Side-chain changes in a nanobody against a UPF0122 protein

The target is UPF0122 protein SAMN04487792_0668, or possibly one domain of it. All structures and binding effects here are computed rather than measured, and they may be mistaken.

Target sequence: MDELEKNETIGDLYAYYGKLLTKSQQNYFEDYYYNDLSLSEIAANHQVSRQAVYDNLRRCRKLLFNYEEKLQMQKEYNEIEQALASLSEIVKQKKQDQALSLINDLLAKMRGE

Starting nanobody: EVQLVESGGGLVRAGGSLRLSCAASLRIPPGIKVIYGWFRQDPGKEREFVAAINRSSDITSYPDSVKGRFTISKDNARNAVYLQMNNLKPEDTAVYYCAVVVINVGTLTSIKYWGQGTQVTVSS

Predicted complex (target, then binder):
Amino acid sequence: MDELEKNETIGDLYAYYGKLLTKSQQNYFEDYYYNDLSLSEIAANHQVSRQAVYDNLRRCRKLLFNYEEKLQMQKEYNEIEQALASLSEIVKQKKQDQALSLINDLLAKMRGE
Amino acid sequence: EVQLVESGGGLVRAGGSLRLSCAASLRIPPGIKVIYGWFRQDPGKEREFVAAINRSSDITSYPDSVKGRFTISKDNARNAVYLQMNNLKPEDTAVYYCAVVVINVGTLTSIKYWGQGTQVTVSS
């Protein structure tokens, strides 16, 4: 099932936004993605149909991607990581003023200033 | 340890407005990301998401049921978060909870803290 693909991206989004889901949604997600239960096993454990489990997991996935689209916490992390890589090069080139400026910009961004 | 105190709930007629406030006792060490949130709960149901804001930016998220009517905002200097609720409907009646989600990006783990809740009642 392509829409329920298990990959590092969906795991990272759940680490950021999983707590915004209902507890029931968290349980289904963890059963499928972390505990590797099949849809049929989850359905049996929750006394629901296999289709209901599938629909719940699709909604969880959609919600997690929508949270990242809106809140952009993964994007912010990636931008800081890229900026830190640039800082390493600036320091190697001995551009002290440029390095200090970038450090202060990054600190302000990390502190929400 | 995070402590949250909500205020601003009450009784209002349909179409009216309320503004909820939440004061957080929060220290943010390096490597920690924070989402402020508002959730609400009907008796016998799970708490459901209402609004979130990324503390390091002003970027927000809302479910369709409140989008365009509710606005979350923050004041980082006061460690405060707000929910402006406009055009209130009877189905918005619930206990509203302030929440703080603390995310350690290095370990990819998170903890959610709740306030005690404030009642919002919307009469028809």

Numbering runs sequentially along each chain and follows no antibody scheme. The nanobody sits on a mostly helical surface, using all three binding loops (CDRs) and part of its framework. In CDR1, Ile35 rests against the target's Tyr17, Leu20 and Met73. CDR2 lies along the target's Lys70 to Glu76, while CDR3 covers its Ala15, Tyr16, Lys19 and Tyr77. Each design below is made from, and compared with, the best so far, called the working design.

1. Here is the prediction for proline in place of Val105: binding is up. This CDR3 valine touches the target's Tyr16 and Tyr77, whereas proline keeps only Tyr77. The contacts do not explain the gain, but proline restricts the backbone and may hold the loop in a suitable shape. The change joins the working design.

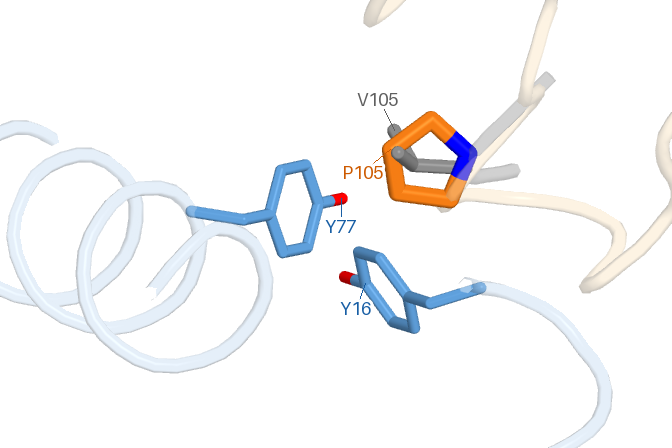
Proline in place of Val105 near Tyr16 and Tyr77, with the old side chain gray, the new one orange and target residues blue. Throughout, dashed lines are the polar contacts of just the one model drawn; a bond that most other predictions lack is treated as absent in the text.

2. The variant with valine in place of Ser57 is modelled as a poorer binder. Either CDR2 residue only grazes the target's Glu76, so the contacts offer little explanation, though a hydroxyl may suit that acidic neighbour better. Ser57 stays.

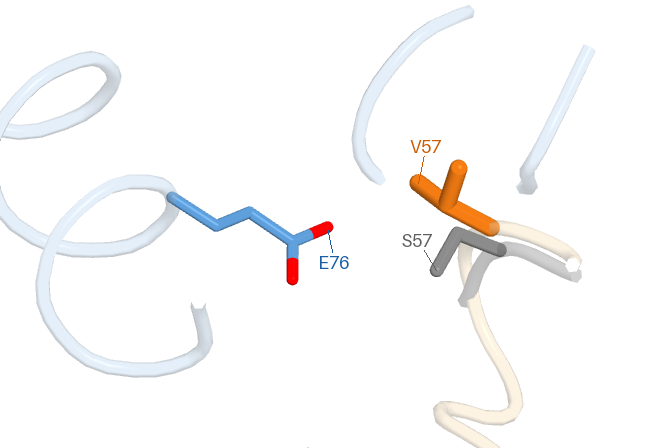
Valine in place of Ser57, with the target's Glu76.

3. Glutamine in place of Val101 is predicted to impair binding severely. Valine in CDR3 leans on the target's Lys19, but with glutamine no reliable placement of the nanobody emerges. A longer, polar side chain may fit this spot badly, although the structural cause is uncertain. Val101 stays.

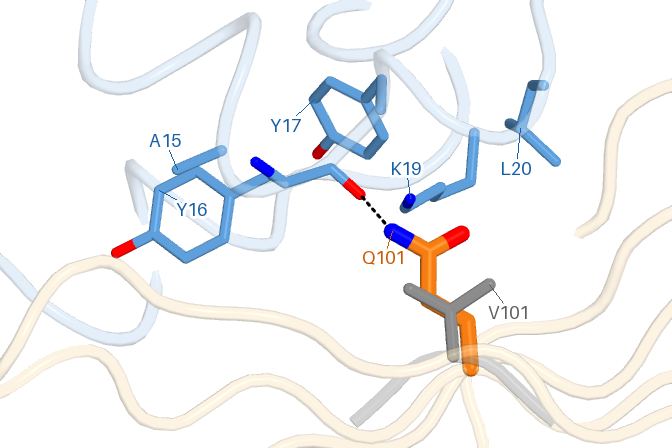
Glutamine in place of Val101, with target residues including Tyr16, Lys19 and Leu20.

4. For leucine in place of Val102 together with arginine in place of Lys112, the computed effect is favorable. Neither residue at CDR3 position 102 has a lasting contact with the target. Arginine, like lysine, lies against the target's Lys19 and hydrogen-bonds to its backbone. The contacts leave the gain unexplained, and neither change can be credited alone. Both are carried forward.

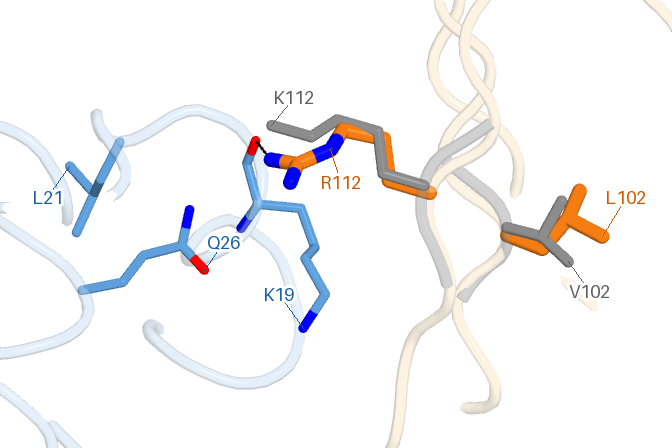
Leucine in place of Val102 and arginine in place of Lys112, with the target's Lys19, Leu21 and Gln26.

5. With serine in place of Thr109, the predicted grip is no tighter or looser than before. Both residues merely brush the target's Ala15, so threonine's extra methyl group seems to contribute little. The working design keeps Thr109.

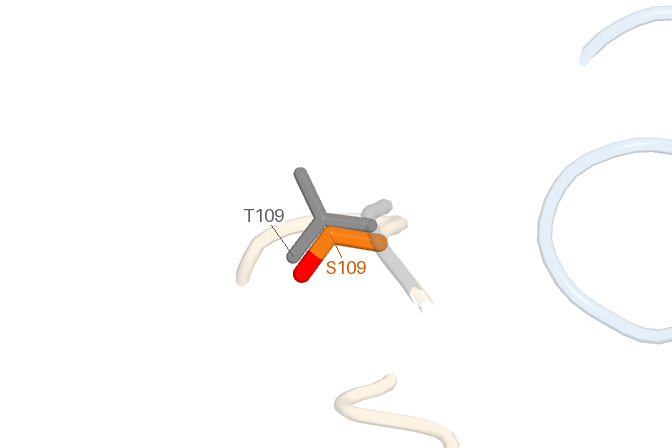
Serine in place of Thr109, with no target residue near enough to draw.

6. The prediction for lysine in place of Pro105 is that binding is sharply down. Lysine retains the contact with the target's Tyr77, reaches its Tyr16 and forms a salt bridge with its Asp12. These additions may not repay the cost of trading a compact, rigid residue for a long, flexible one. Pro105 stays.

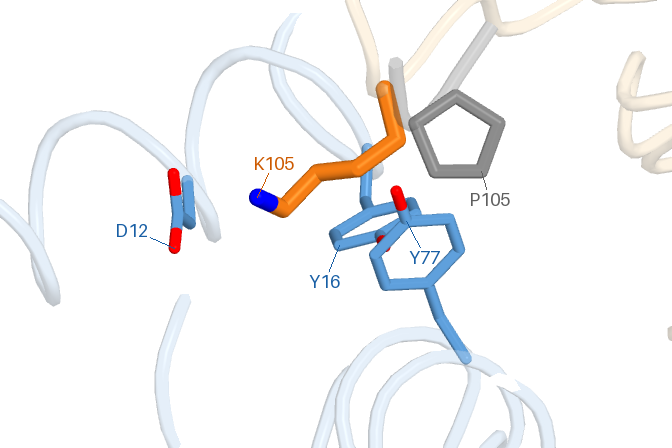
Lysine in place of Pro105, with the target's Asp12, Tyr16 and Tyr77.

7. The design with tryptophan in place of Val34 is computed to be a weaker binder. Like valine, the large ring only skims the target's Met73. Its bulk adds no contact and might disturb CDR1 instead. Val34 is retained.

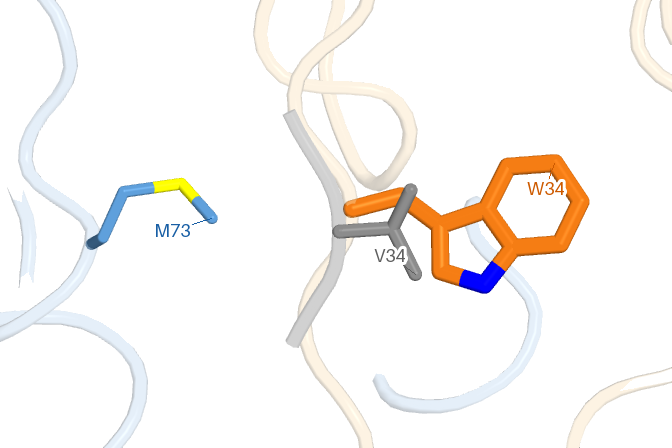
Tryptophan in place of Val34, with the target's Met73.

8. Histidine in place of Pro105 is expected to impair binding. Proline touches the target's Tyr77, while histidine also lies against its Tyr16 and hydrogen-bonds to it. As with lysine, the result suggests that proline's size or backbone constraint matters more than extra contacts. Pro105 stays.

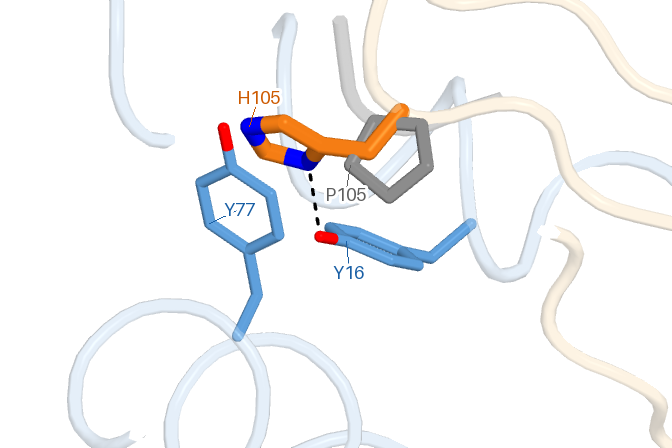
Histidine in place of Pro105, with the target's Tyr16 and Tyr77.

9. For arginine in place of Asn54 with isoleucine in place of Thr60, the predicted effect is unfavorable. Arginine preserves asparagine's contacts with the target's Leu71 backbone and Met73, and turns the hydrogen bond to its Glu76 into a salt bridge. Position 60 remains peripheral. Elsewhere, the nanobody's Lys33 reaches the target's Lys109 and Met110, but the nanobody's Ser56 loses its bond to Glu76. Arginine may crowd this polar cluster, though isoleucine could also be responsible. Neither is kept.

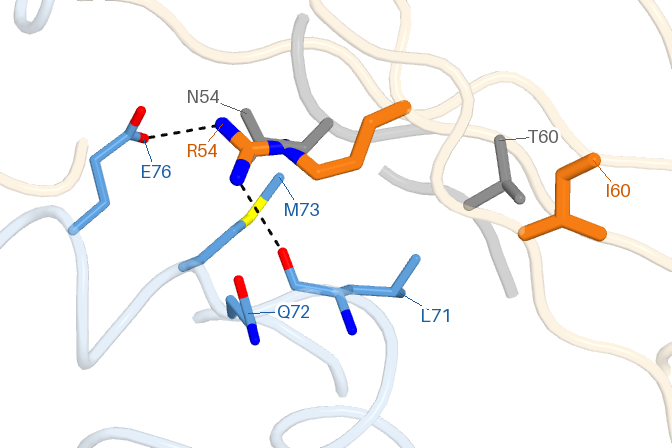
Arginine in place of Asn54 and isoleucine in place of Thr60, with the target's Leu71, Gln72, Met73 and Glu76.

10. With tyrosine in place of Ser61, the modelled grip is about as tight as before. Serine meets the target's Lys70 and Leu71, and tyrosine extends this to its Tyr67 and a hydrogen bond with its Asn66. The nanobody's Phe49 gains contact with the target's Leu20, while the nanobody's Ile59 leaves Leu71, so gains and losses may cancel. Ser61 stays.

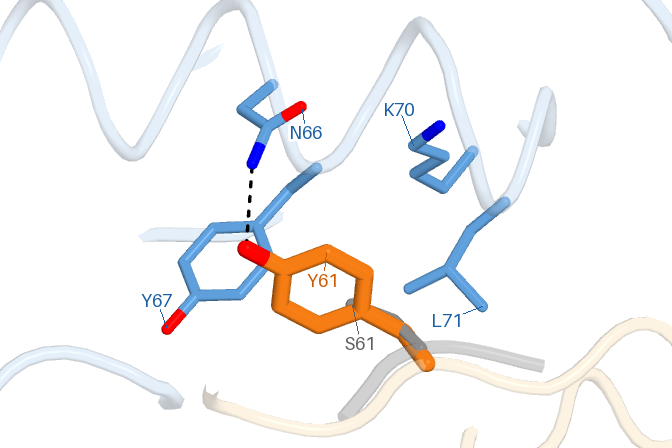
Tyrosine in place of Ser61, with the target's Asn66, Tyr67, Lys70 and Leu71.

11. Here is the prediction for methionine in place of Ile35: binding is flat. Both side chains nestle against the target's Tyr17, Leu20 and Met73, and the nanobody's Phe49 and Ala52 now also meet Leu20. This hydrophobic patch appears to accept more than one nonpolar shape. Ile35 stays.

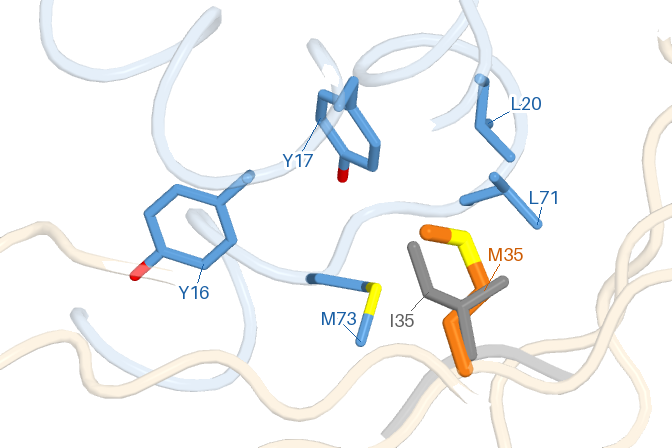
Methionine in place of Ile35, with target residues including Tyr17, Leu20 and Met73.

12. The variant with leucine in place of Pro105 is modelled as a much poorer binder. Leucine adds the target's Tyr16 to proline's contact with Tyr77. A nonpolar side chain should suit these rings, so the loss again points to size or loop shape. Pro105 remains.

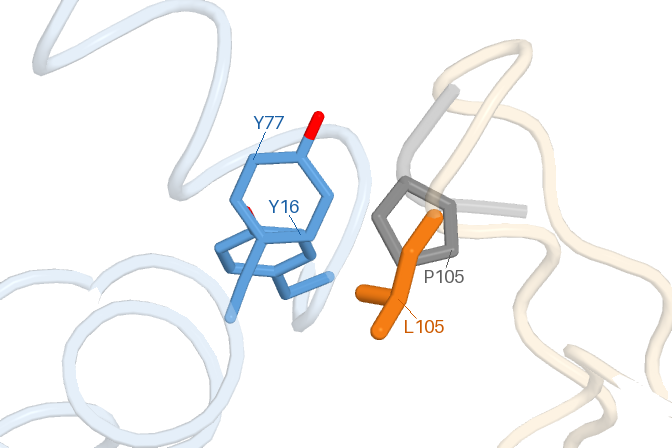
Leucine in place of Pro105, with the target's Tyr16 and Tyr77.

13. Glutamate in place of Leu108, with tryptophan in place of Ser110, is predicted to impair binding greatly. Leucine rests on the target's Asp12 and Ala15, and serine grazes its Ala15 and Lys19. The variant has no dependable bound arrangement. Repulsion between glutamate and Asp12 is a plausible cause, as is tryptophan's bulk. Both changes are dropped.

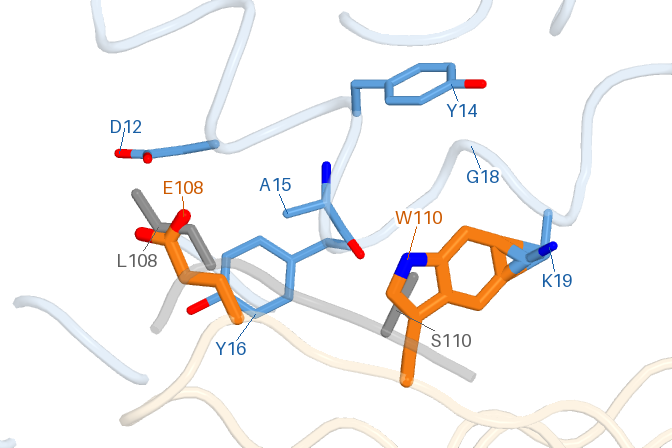
Glutamate in place of Leu108 and tryptophan in place of Ser110, with target residues including Asp12, Ala15 and Lys19.

14. For tyrosine in place of Arg55 with lysine in place of Arg112, the computed effect is neutral. Position 55 has no persistent target contact either way, and lysine holds the target's Lys19 as arginine does. The nanobody's Ser56 loses its bond to the target's Glu76. Either basic residue seems workable at 112, although the paired change could mask a difference. The working design is unchanged.

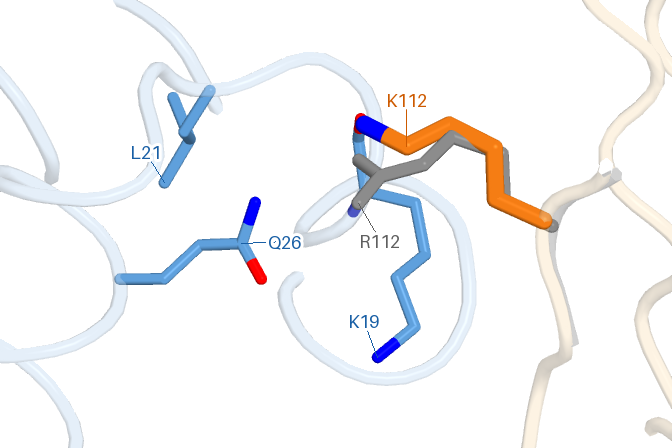
Lysine in place of Arg112, with the target's Lys19, Leu21 and Gln26.

15. With arginine in place of Ile59, the predicted grip is tighter than before. Isoleucine in CDR2 touches the target's Leu71. Arginine keeps that contact, lies along the target's Gln72 and hydrogen-bonds to it, while the nanobody's Phe49 gains the target's Leu20. A hydrocarbon stem with a polar tip probably suits the adjoining leucine and glutamine. Arg59 is carried forward.

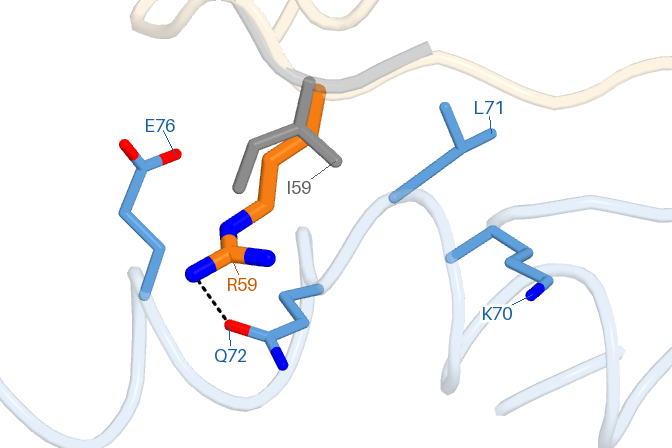
Arginine in place of Ile59, with the target's Lys70, Leu71, Gln72 and Glu76.

16. The prediction for alanine in place of Lys33 is that binding is flat. Alanine gives up a salt bridge with the target's Glu76 and most of the contact with its Met73. The bridge may be worth little because pairing charges costs them favorable interactions with water. Lys33 stays.

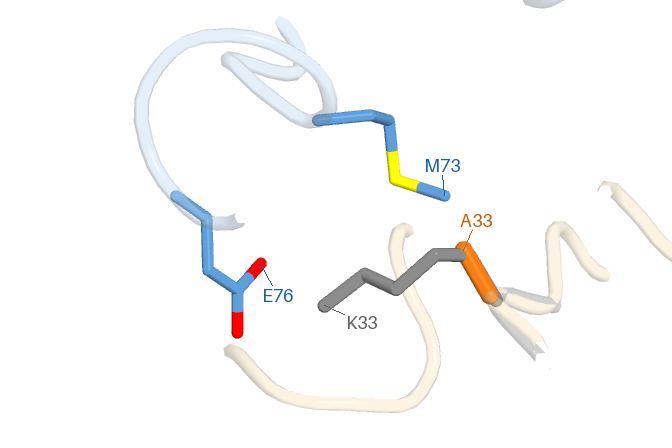
Alanine in place of Lys33, with the target's Met73 and Glu76.

17. The design with leucine in place of both Lys33 and Ile35 is modelled as equivalent to the working design. Leu33 loses the bridge to the target's Glu76 but touches its Tyr16. Leu35 exchanges the target's Tyr17 for its Leu71, keeping Leu20 and Met73. Nonpolar contacts here seem fairly interchangeable. Neither change is adopted.

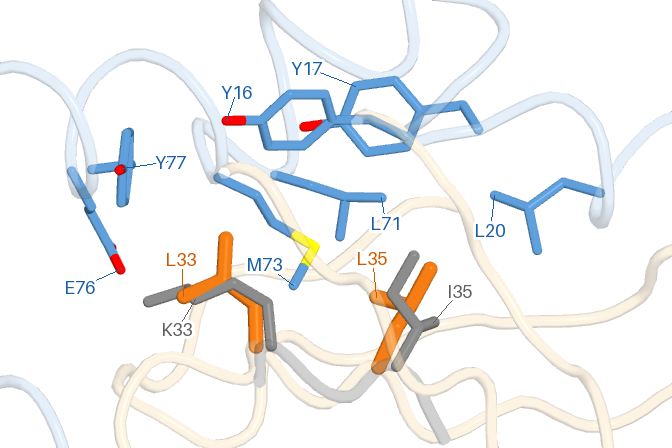
Leucine in place of Lys33 and Ile35, with target residues including Tyr16, Leu20, Leu71 and Met73.

18. Tryptophan in place of Ser110, with tyrosine in place of Arg112, is expected to impair binding severely. Serine's hydrogen bond to the target's Lys19 gives way to tryptophan's contacts with its Ala15, Tyr16 and Lys19, including backbone hydrogen bonds to the first two. Tyrosine preserves arginine's contacts but lacks its charge. Meanwhile, the nanobody's Ile35 and Val101 lose the target's Leu20 and Lys19, respectively. The bulky pair may lever the interface apart, though neither change is tested alone. Both are dropped.

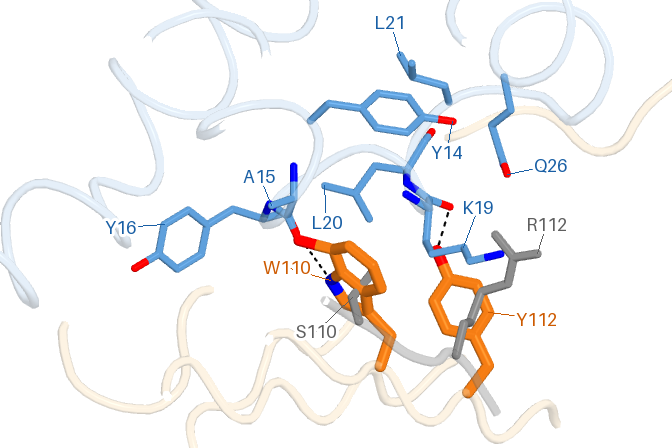
Tryptophan in place of Ser110 and tyrosine in place of Arg112, with target residues including Ala15, Tyr16, Lys19 and Leu20.

The best design overall is design 15, which carries Leu102, Pro105, Arg112 and Arg59. It is predicted to bind far better than the starting nanobody, and its interface is modelled with confidence.

Final nanobody: EVQLVESGGGLVRAGGSLRLSCAASLRIPPGIKVIYGWFRQDPGKEREFVAAINRSSDRTSYPDSVKGRFTISKDNARNAVYLQMNNLKPEDTAVYYCAVVLINPGTLTSIRYWGQGTQVTVSS

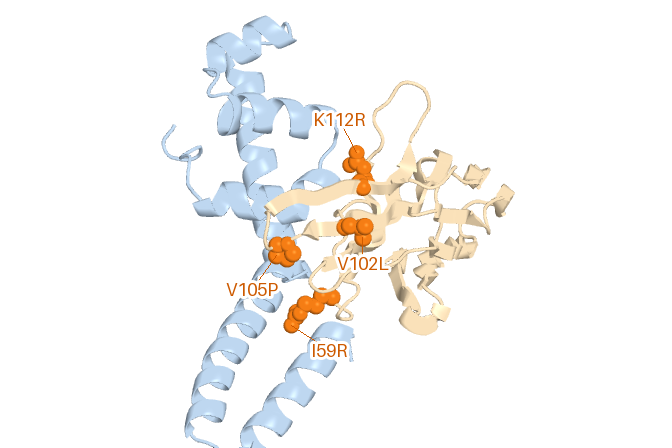
The final complex, with the target pale blue, the nanobody pale orange and side chains that differ from the start as orange spheres.

The predictions favor a binder that covers the target's Leu20 and Met73 with a nonpolar residue at position 35, where isoleucine, methionine and leucine all appear acceptable. In CDR2, they favor arginine at 59 beside the target's Leu71 and Gln72, and retaining the small polar Asn54 and Ser57 near its Glu76. In CDR3, they favor valine at 101 and a basic residue at 112 against the target's Lys19, with Leu102, Leu108 and Ser110 supported only by paired changes. Proline is preferred at 105, where it meets both of the target's nearby tyrosines, Tyr16 and Tyr77, in the final model.

Binder positions 33, 61 and 109 appear tolerant of the changes tried. The predictions argue against larger residues at 105, glutamine at 101, tryptophan at 34 and both combinations containing tryptophan at 110. On this target, an added salt bridge or hydrogen bond is not enough by itself to improve predicted binding, and it seems most useful when the surrounding fit is preserved.